Designing a nanobody against the bacillithiol system protein YtxJ

How can a nanobody grip a surface that mixes oily side chains with charged and polar ones? This site on YtxJ, from Bacillaceae, poses that problem: hydrophobic groups favor burial, while polar groups need partners to replace the water they lose.

Target sequence: MDAVVIQTREEFEQLSNQYQNFILFKHSLTCPISAEAKREFDLFCKETDTPVFILYVQKARDLSNEIAFLYSVKHESPQILIFKNNQVIWSDSHSNIKHDLITRQVEQTLK

Starting nanobody: QVQLQESGGGLVQPGGSLRLSCAASGTINSGAAMGWYRQAPGKERELVASINGVGETRYAESVEGRFTISRDNVKNTLYLQMNSLKPEDTAMYYCRDYGSPSWGQGTQVTVSS

Predicted complex (target, then binder):
């Protein structure tokens, strides 16, 4: 599944109204750790039927900070968030973002 | 399912005060934020104030210092205290629960002399 890019609060509101369960990846365009995390996320996306979304921190800084506020989750970049019933139930960041770990967490929480 | 019911709107003179309430029917997940939005005729709905699960608040610049958001987790009720009201605060006011996203019917606030 190809990840859908979001940038604005309005786009996030639309997806959170439409989907109760989804995955958001926060990507930093200028960070080597985030580039590796993006490759792992892309591998996961190829095999998932869960809705997947991405924001680019440099272009969506206000939204990135807003999501951290709305769900009381510390902002990290890169960061992956699993939403279940519109709550963040799992997150991880930096070099911990691996496609097989994401797959296991999705199976344990969303399946 | 959470249903949201706004109340407390009305007609008030400039400089006056109103308190809005948003009652939730059902269980609210207190881990996610709640917020107040408003929509004036012919304009897009805008975020006015929000409060997250740990009690931190944020306000639109146009209302900061005049409006106060709060919540009562026991009563599952969100409040907006509006002081020093101005004609530009005239709008339909809506509450939103980010843990169960939905919109209520709203409550009208009209600030007019």

All structures and binding outcomes here are computed, not measured. Numbering runs sequentially along each chain, without an antibody scheme. Changes are always in the nanobody, and each candidate is built on and compared with the template, the best design so far.

Candidate 1. G31N and A33P change CDR1, and R58V changes CDR2. G31 grazes target L70, Y71, S72 and Q87, A33 shares a backbone hydrogen bond with target L70, and R58 rests on target F69. Is this an improvement or a regression? Prediction: a regression. The pose shifts, and the L70 bond disappears along with binder N29's hold on target Q87. Proline lacks a backbone NH, which may contribute, but no change is tested alone.

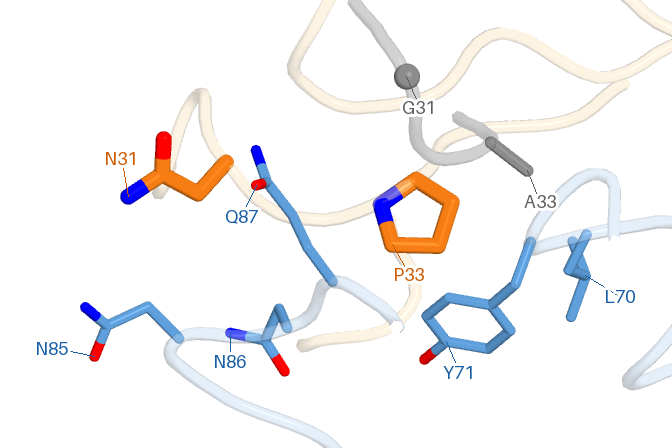
A33P and G31N near target L70, Y71 and Q87, with old side chains gray, new ones orange and target residues blue. Only one of the repeated predictions is pictured each time, with dashes for its possible hydrogen bonds; a bond that most other predictions lack is treated as absent in the text.

Candidate 2. A32V changes a CDR1 residue lying against target Y71. In CDR2, S50D and V54N change residues that pack on target F69 and brush S72, respectively. How does affinity respond? Prediction: it rises, and this becomes the template. The changed positions keep their partners. Elsewhere, binder G31 gains a backbone hydrogen bond to target S72 and binder R96 a salt bridge to target E13, though other contacts lapse. The benefit may be indirect and cannot be assigned to one change.

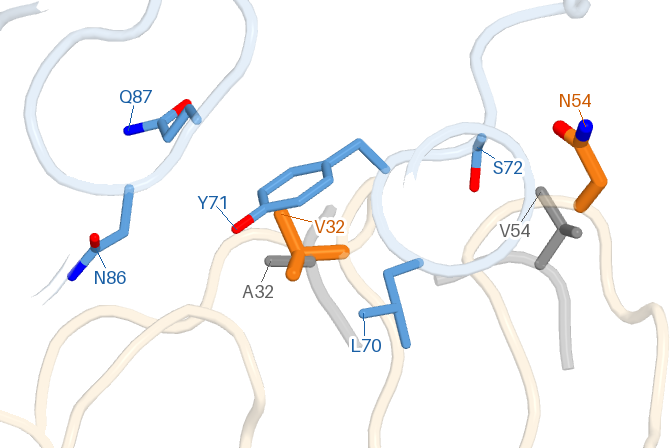
A32V and V54N near target L70, Y71 and S72.

Candidate 3. P101K replaces a CDR3 proline that only skims target N17. What does it do to the strength of the complex? Prediction: it strengthens it, and the template now carries K101. The lysine forms a salt bridge with target E13, and both hydrogen-bonds to and packs against S16 and N17. A long, positively charged side chain apparently reaches polar partners that proline cannot.

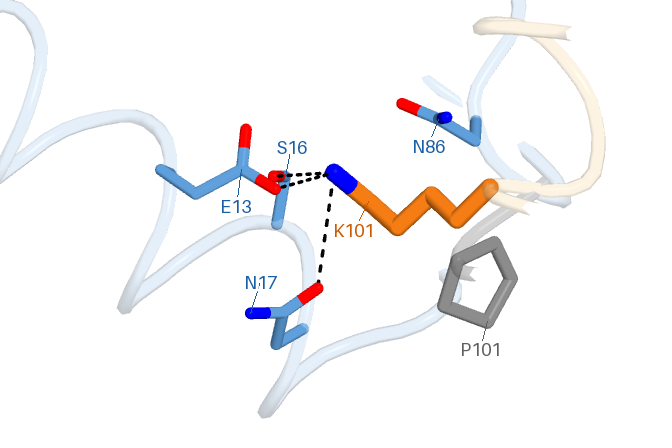
P101K near target E13, S16 and N17.

Candidate 4. R58N replaces the CDR2 arginine, which now pairs with target E66 while lying on F69. Does stronger binding result? Prediction: no, binding weakens. Asparagine still touches F69, but the salt bridge is gone, as is binder K101's hydrogen bond to target N17. Arginine's reach and charge probably matter beyond simple packing.

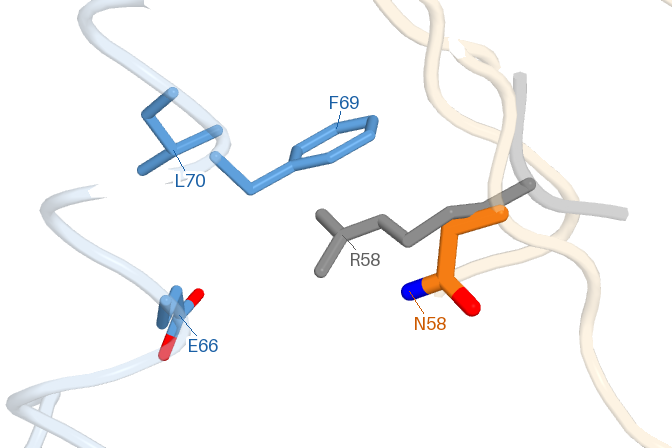
R58N near target E66, F69 and L70.

Candidate 5. I51L and N52S both fall in CDR2. I51 hardly meets target F69, whereas N52 packs against it and hydrogen-bonds to its backbone. Is binding better afterward? Prediction: no, it is worse. Serine keeps the packing but loses the bond, perhaps because it is too short. Binder N54 gains a backbone bond to target S72, evidently without compensating.

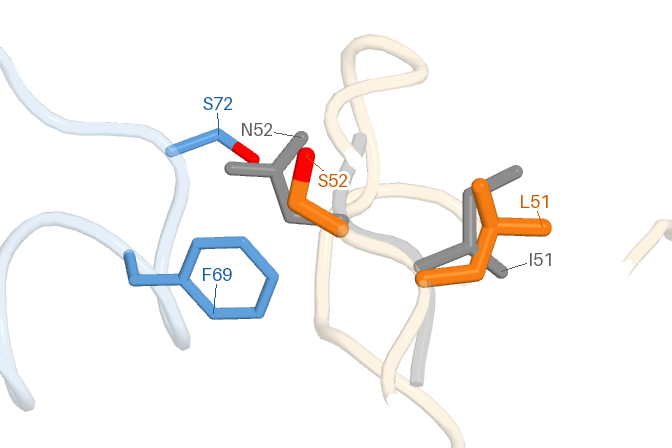
N52S and I51L near target F69 and S72.

Candidate 6. R58S joins Y98E and K101R in CDR3. R58 pairs with target E66, Y98 touches target L70 and bonds through its backbone to N86, and K101 engages target E13, S16 and N17. Would these changes hurt binding? Prediction: yes, they would. E98 finds a salt bridge with target R9 but sits near the like-charged E13. Positions 58 and 101 both lose their salt bridges, so poorer charge matching is a plausible cause.

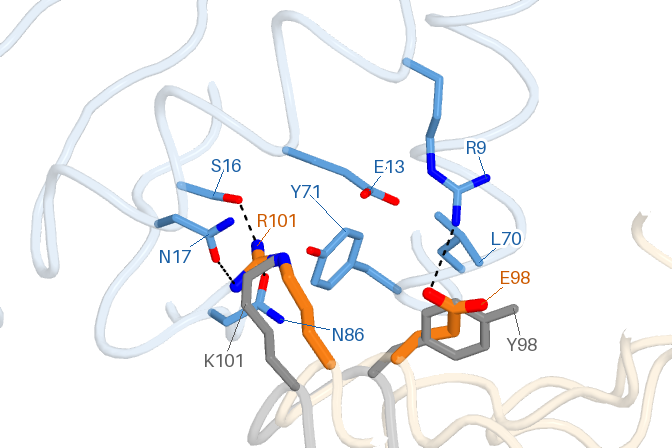
K101R and Y98E near target R9, E13, S16 and N17.

Candidate 7. G31N and A33Q change CDR1 residues whose backbones hydrogen-bond to target S72 and L70, respectively. Is this a step forward or back? Prediction: forward, giving a new template. Both bonds survive, and Q33 packs against target F69 as well as L70. Binder Y98 gains a hydrogen bond to target E13, while R96 loses its salt bridge and K101 some packing. Glutamine may add useful surface while keeping the backbone NH that proline lacks, though N31 could share the credit.

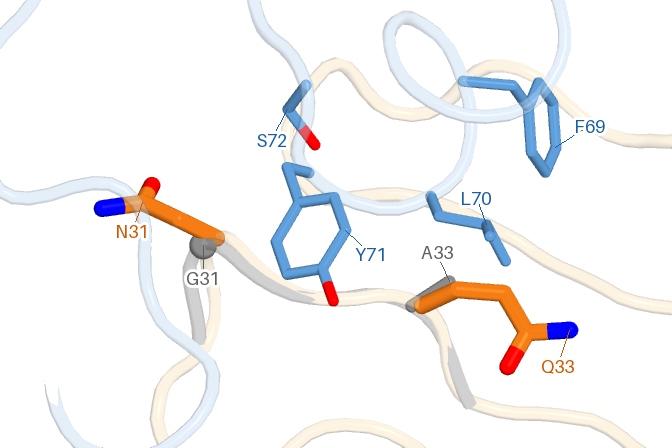
A33Q and G31N near target F69, L70, Y71 and S72.

Candidate 8. G53E, N54L and T57I all alter CDR2. G53 bonds through its backbone to target S72, N54 packs against S72, and T57 grazes target F69. What happens to affinity? Prediction: it falls sharply. No reliable binding arrangement emerges, so there are no new contacts to read. The loop may need glycine's small size or flexibility at 53.

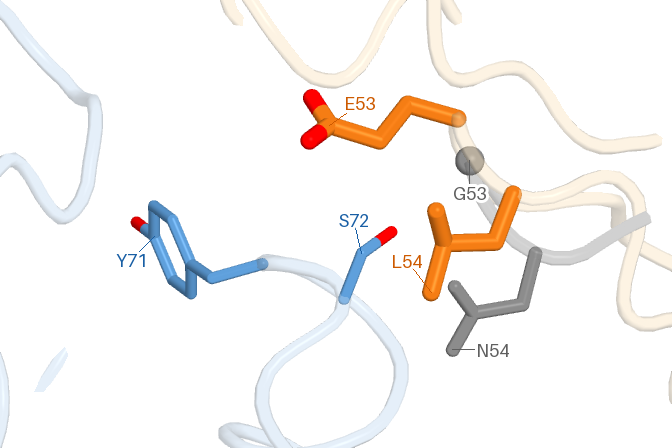
G53E and N54L near target Y71 and S72.

Candidate 9. E56V replaces a CDR2 glutamate resting on target F69. How does it affect the strength of the complex? Prediction: it does nothing notable, and the template stays. Valine also rests on F69, while binder N54 loses its packing against target S72. The negative charge at 56 seems dispensable.

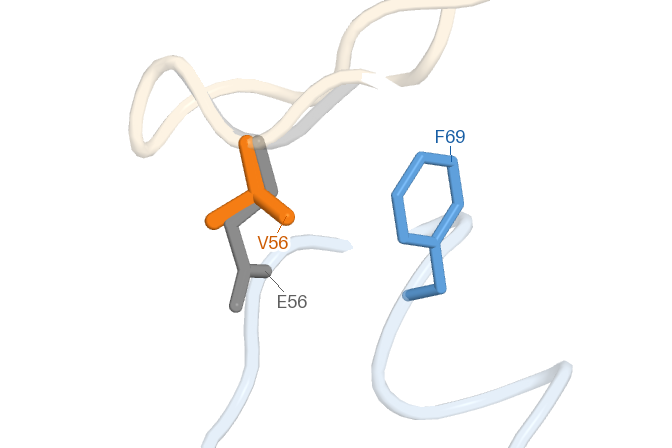
E56V near target F69.

Candidate 10. N31L changes the CDR1 residue whose backbone bonds to target S72, and R58Y changes the partner of target E66 and F69. Do they bring stronger binding? Prediction: no, binding weakens greatly. The model cannot place the nanobody with confidence. Tyrosine cannot supply arginine's salt bridge, although leucine at 31 may also contribute.

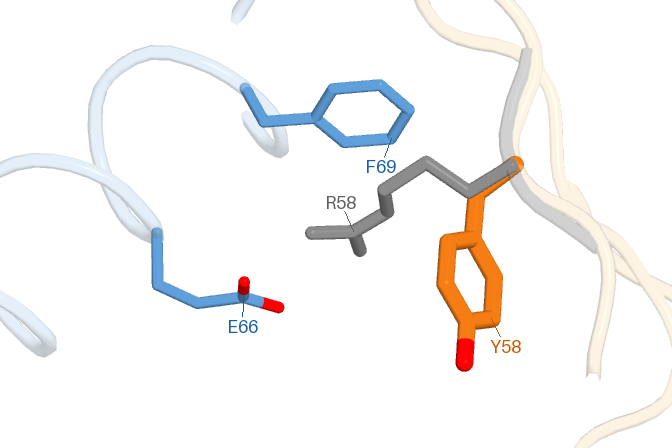
R58Y overlaid on the template's pose, near target E66 and F69.

Candidate 11. N54D and E56Y change CDR2 residues packed against target S72 and F69, respectively. G99H changes a CDR3 glycine whose backbone bonds to target N86. Is binding better, or not? Prediction: it is worse. H99 keeps that bond, packs on N86 and bonds to the backbone of target N85, but D54 and Y56 only brush their partners. Looser CDR2 packing may outweigh the CDR3 gains.

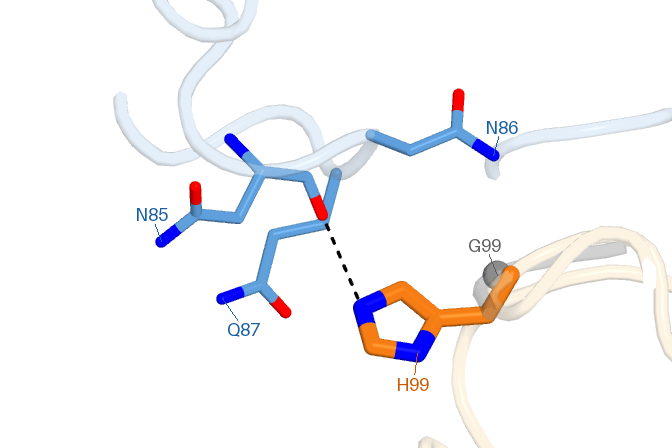
G99H near target N85, N86 and Q87.

Candidate 12. R58S and G99E change the residues bonded to target E66 and N86, respectively. Would they harm the nanobody's grip? Prediction: yes, severely. The modelled placement becomes uncertain. Losing the E66 salt bridge probably contributes, as in candidate 4, but the glutamate's share is unknown.

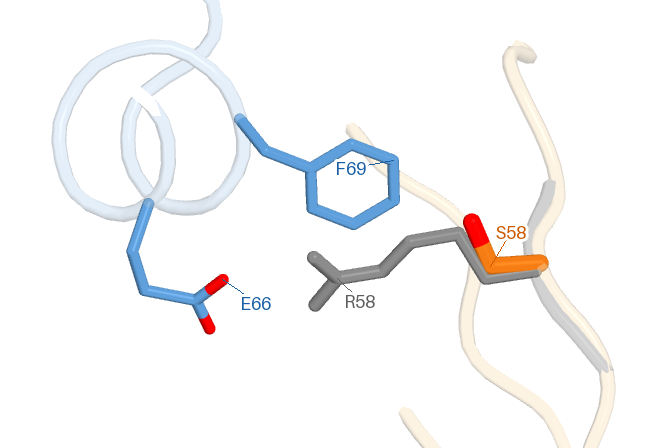
R58S overlaid on the template's pose, near target E66 and F69.

Candidate 13. N52A changes the residue bonded to target F69's backbone, and K101R changes the partner of target E13, S16 and N17. Is this an improvement or a regression? Prediction: a large regression, with no trustworthy pose. Alanine's side chain cannot hydrogen-bond, and arginine failed to pair with E13 in candidate 6, so both ends of the interface may suffer.

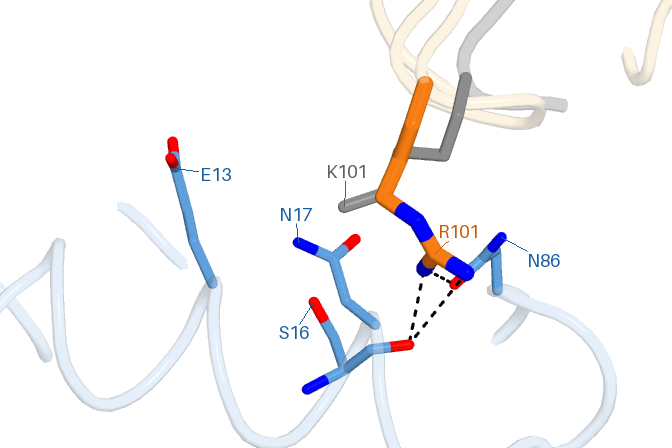
K101R near target E13, S16, N17 and N86.

Candidate 14. I51S, G53M and E56Q alter CDR2, where I51 skims target F69, G53 bonds to target S72, and E56 lies on F69. How does affinity change? Prediction: it drops steeply, and the binding geometry is unresolved. Since 56 can lose its charge harmlessly, suspicion falls on crowding at 53 or lost hydrophobic support for the loop at 51.

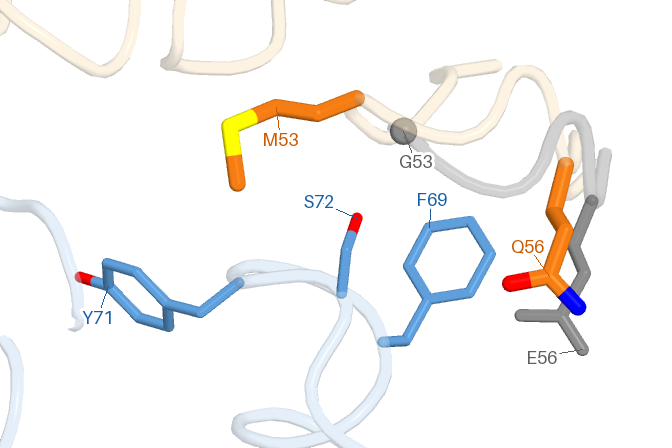
G53M and E56Q near target F69, Y71 and S72.

Candidate 15. V32N, D50S and K101F span the CDRs. V32 lightly touches target L70, Y71 and N86, D50 packs on target F69, and K101 bonds to target E13, S16 and N17. What do they do to the complex? Prediction: they weaken it greatly, leaving no dependable pose. Phenylalanine cannot make lysine's polar bonds, a likely but unisolated cause.

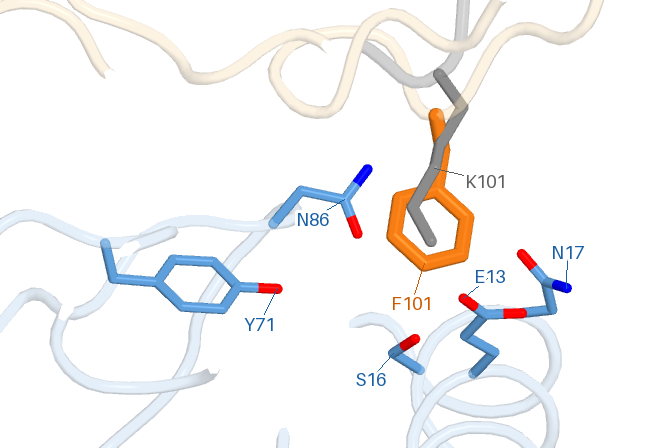
K101F near target E13, S16 and N17.

Candidate 16. D50G and I51V change residues that lie on and graze target F69, while K101S changes the lysine paired with target E13. Does stronger binding follow? Prediction: no, it is much weaker. G50 scarcely reaches F69, and V51 makes no lasting contact. S101 bonds to target N86 instead of E13, S16 and N17, and binder G99 loses its N86 bond. These shorter side chains probably cannot span the gap.

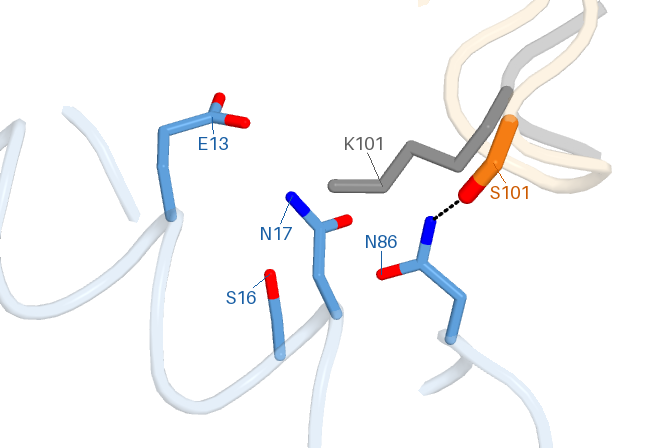
K101S near target E13, S16, N17 and N86.

Candidate 17. N29L in CDR1 accompanies G53D and Y98K. N29 hydrogen-bonds to target Q87 and G53 to target S72, while Y98 bonds to target E13 and N86 and packs on L70 and Y71. Is binding better afterward? Prediction: no, far worse, with no convincing pose. Each change disturbs a bonded position, so the cause stays open.

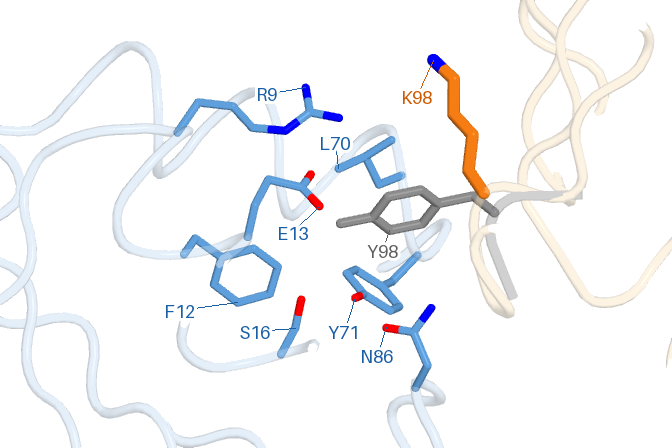
Y98K overlaid on the template's pose, near target E13, L70, Y71 and N86.

Candidate 18. N52R alone replaces the asparagine that packs on target F69 and bonds to its backbone. Would it hurt binding? Prediction: yes, badly, and no pose can be trusted. Together with the serine and alanine candidates, this suggests that the position needs a polar side chain of just the right length.

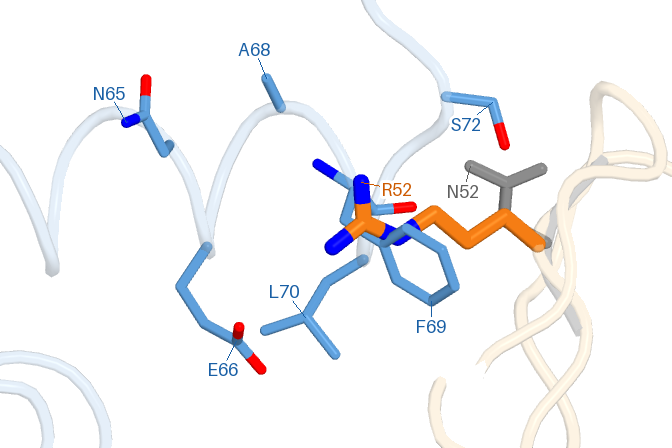
N52R overlaid on the template's pose, near target E66, F69 and S72.

Candidate 19. Y98K alone replaces the tyrosine touching target E13, L70, Y71 and N86. Is it an improvement or a regression? Prediction: a regression. K98 still packs on L70 and Y71 and forms a salt bridge with E13, but the N86 bond goes, and binder K101 loses its own E13 bridge. The lysines may compete for the same acid. The milder loss than in candidate 17 suggests that N29L or G53D adds harm there.

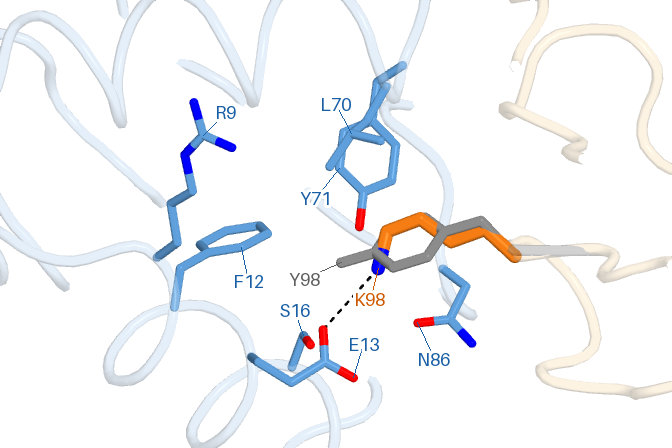
Y98K near target E13, S16, L70, Y71 and N86.

The best design overall is candidate 7, carrying G31N, A32V, A33Q, S50D, V54N and P101K. It has a confidently modelled interface and is predicted to bind far better than the starting nanobody.

Final nanobody: QVQLQESGGGLVQPGGSLRLSCAASGTINSNVQMGWYRQAPGKERELVADINGNGETRYAESVEGRFTISRDNVKNTLYLQMNSLKPEDTAMYYCRDYGSKSWGQGTQVTVSS

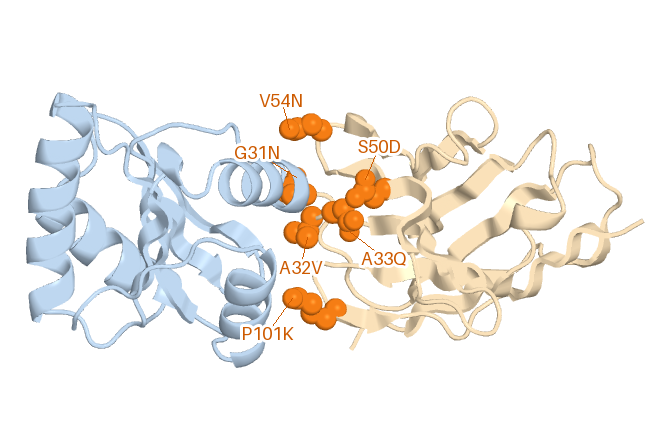
The final complex, with the target pale blue, the nanobody pale orange and side chains that differ from the start as orange spheres.

What does this target want from a binder? The predictions favor covering its hydrophobic F69, L70 and Y71 while satisfying the polar groups around them. Binder Q33, D50, N52, E56 and R58 gather around F69, and Y98 lies on L70 and Y71. Single changes support arginine at 58 for target E66, lysine at 101 for target E13, S16 and N17, a compact amide at 52 for the F69 backbone, and tyrosine at 98, which combines packing with a hydrogen bond to E13. Position 56 accepts valine as well as glutamate.

With less certainty, the predictions favor keeping binder N29's bond to target Q87 and the backbone bonds from binder 31 and 53 to target S72, 33 to L70, and 98 and 99 to N86. They disfavor short or uncharged replacements at 58 and 101, a bulky residue at 52 and a competing lysine at 98. Proline at 33, side chains at 53 and arginine at 101 also look risky, although each appears only alongside other changes.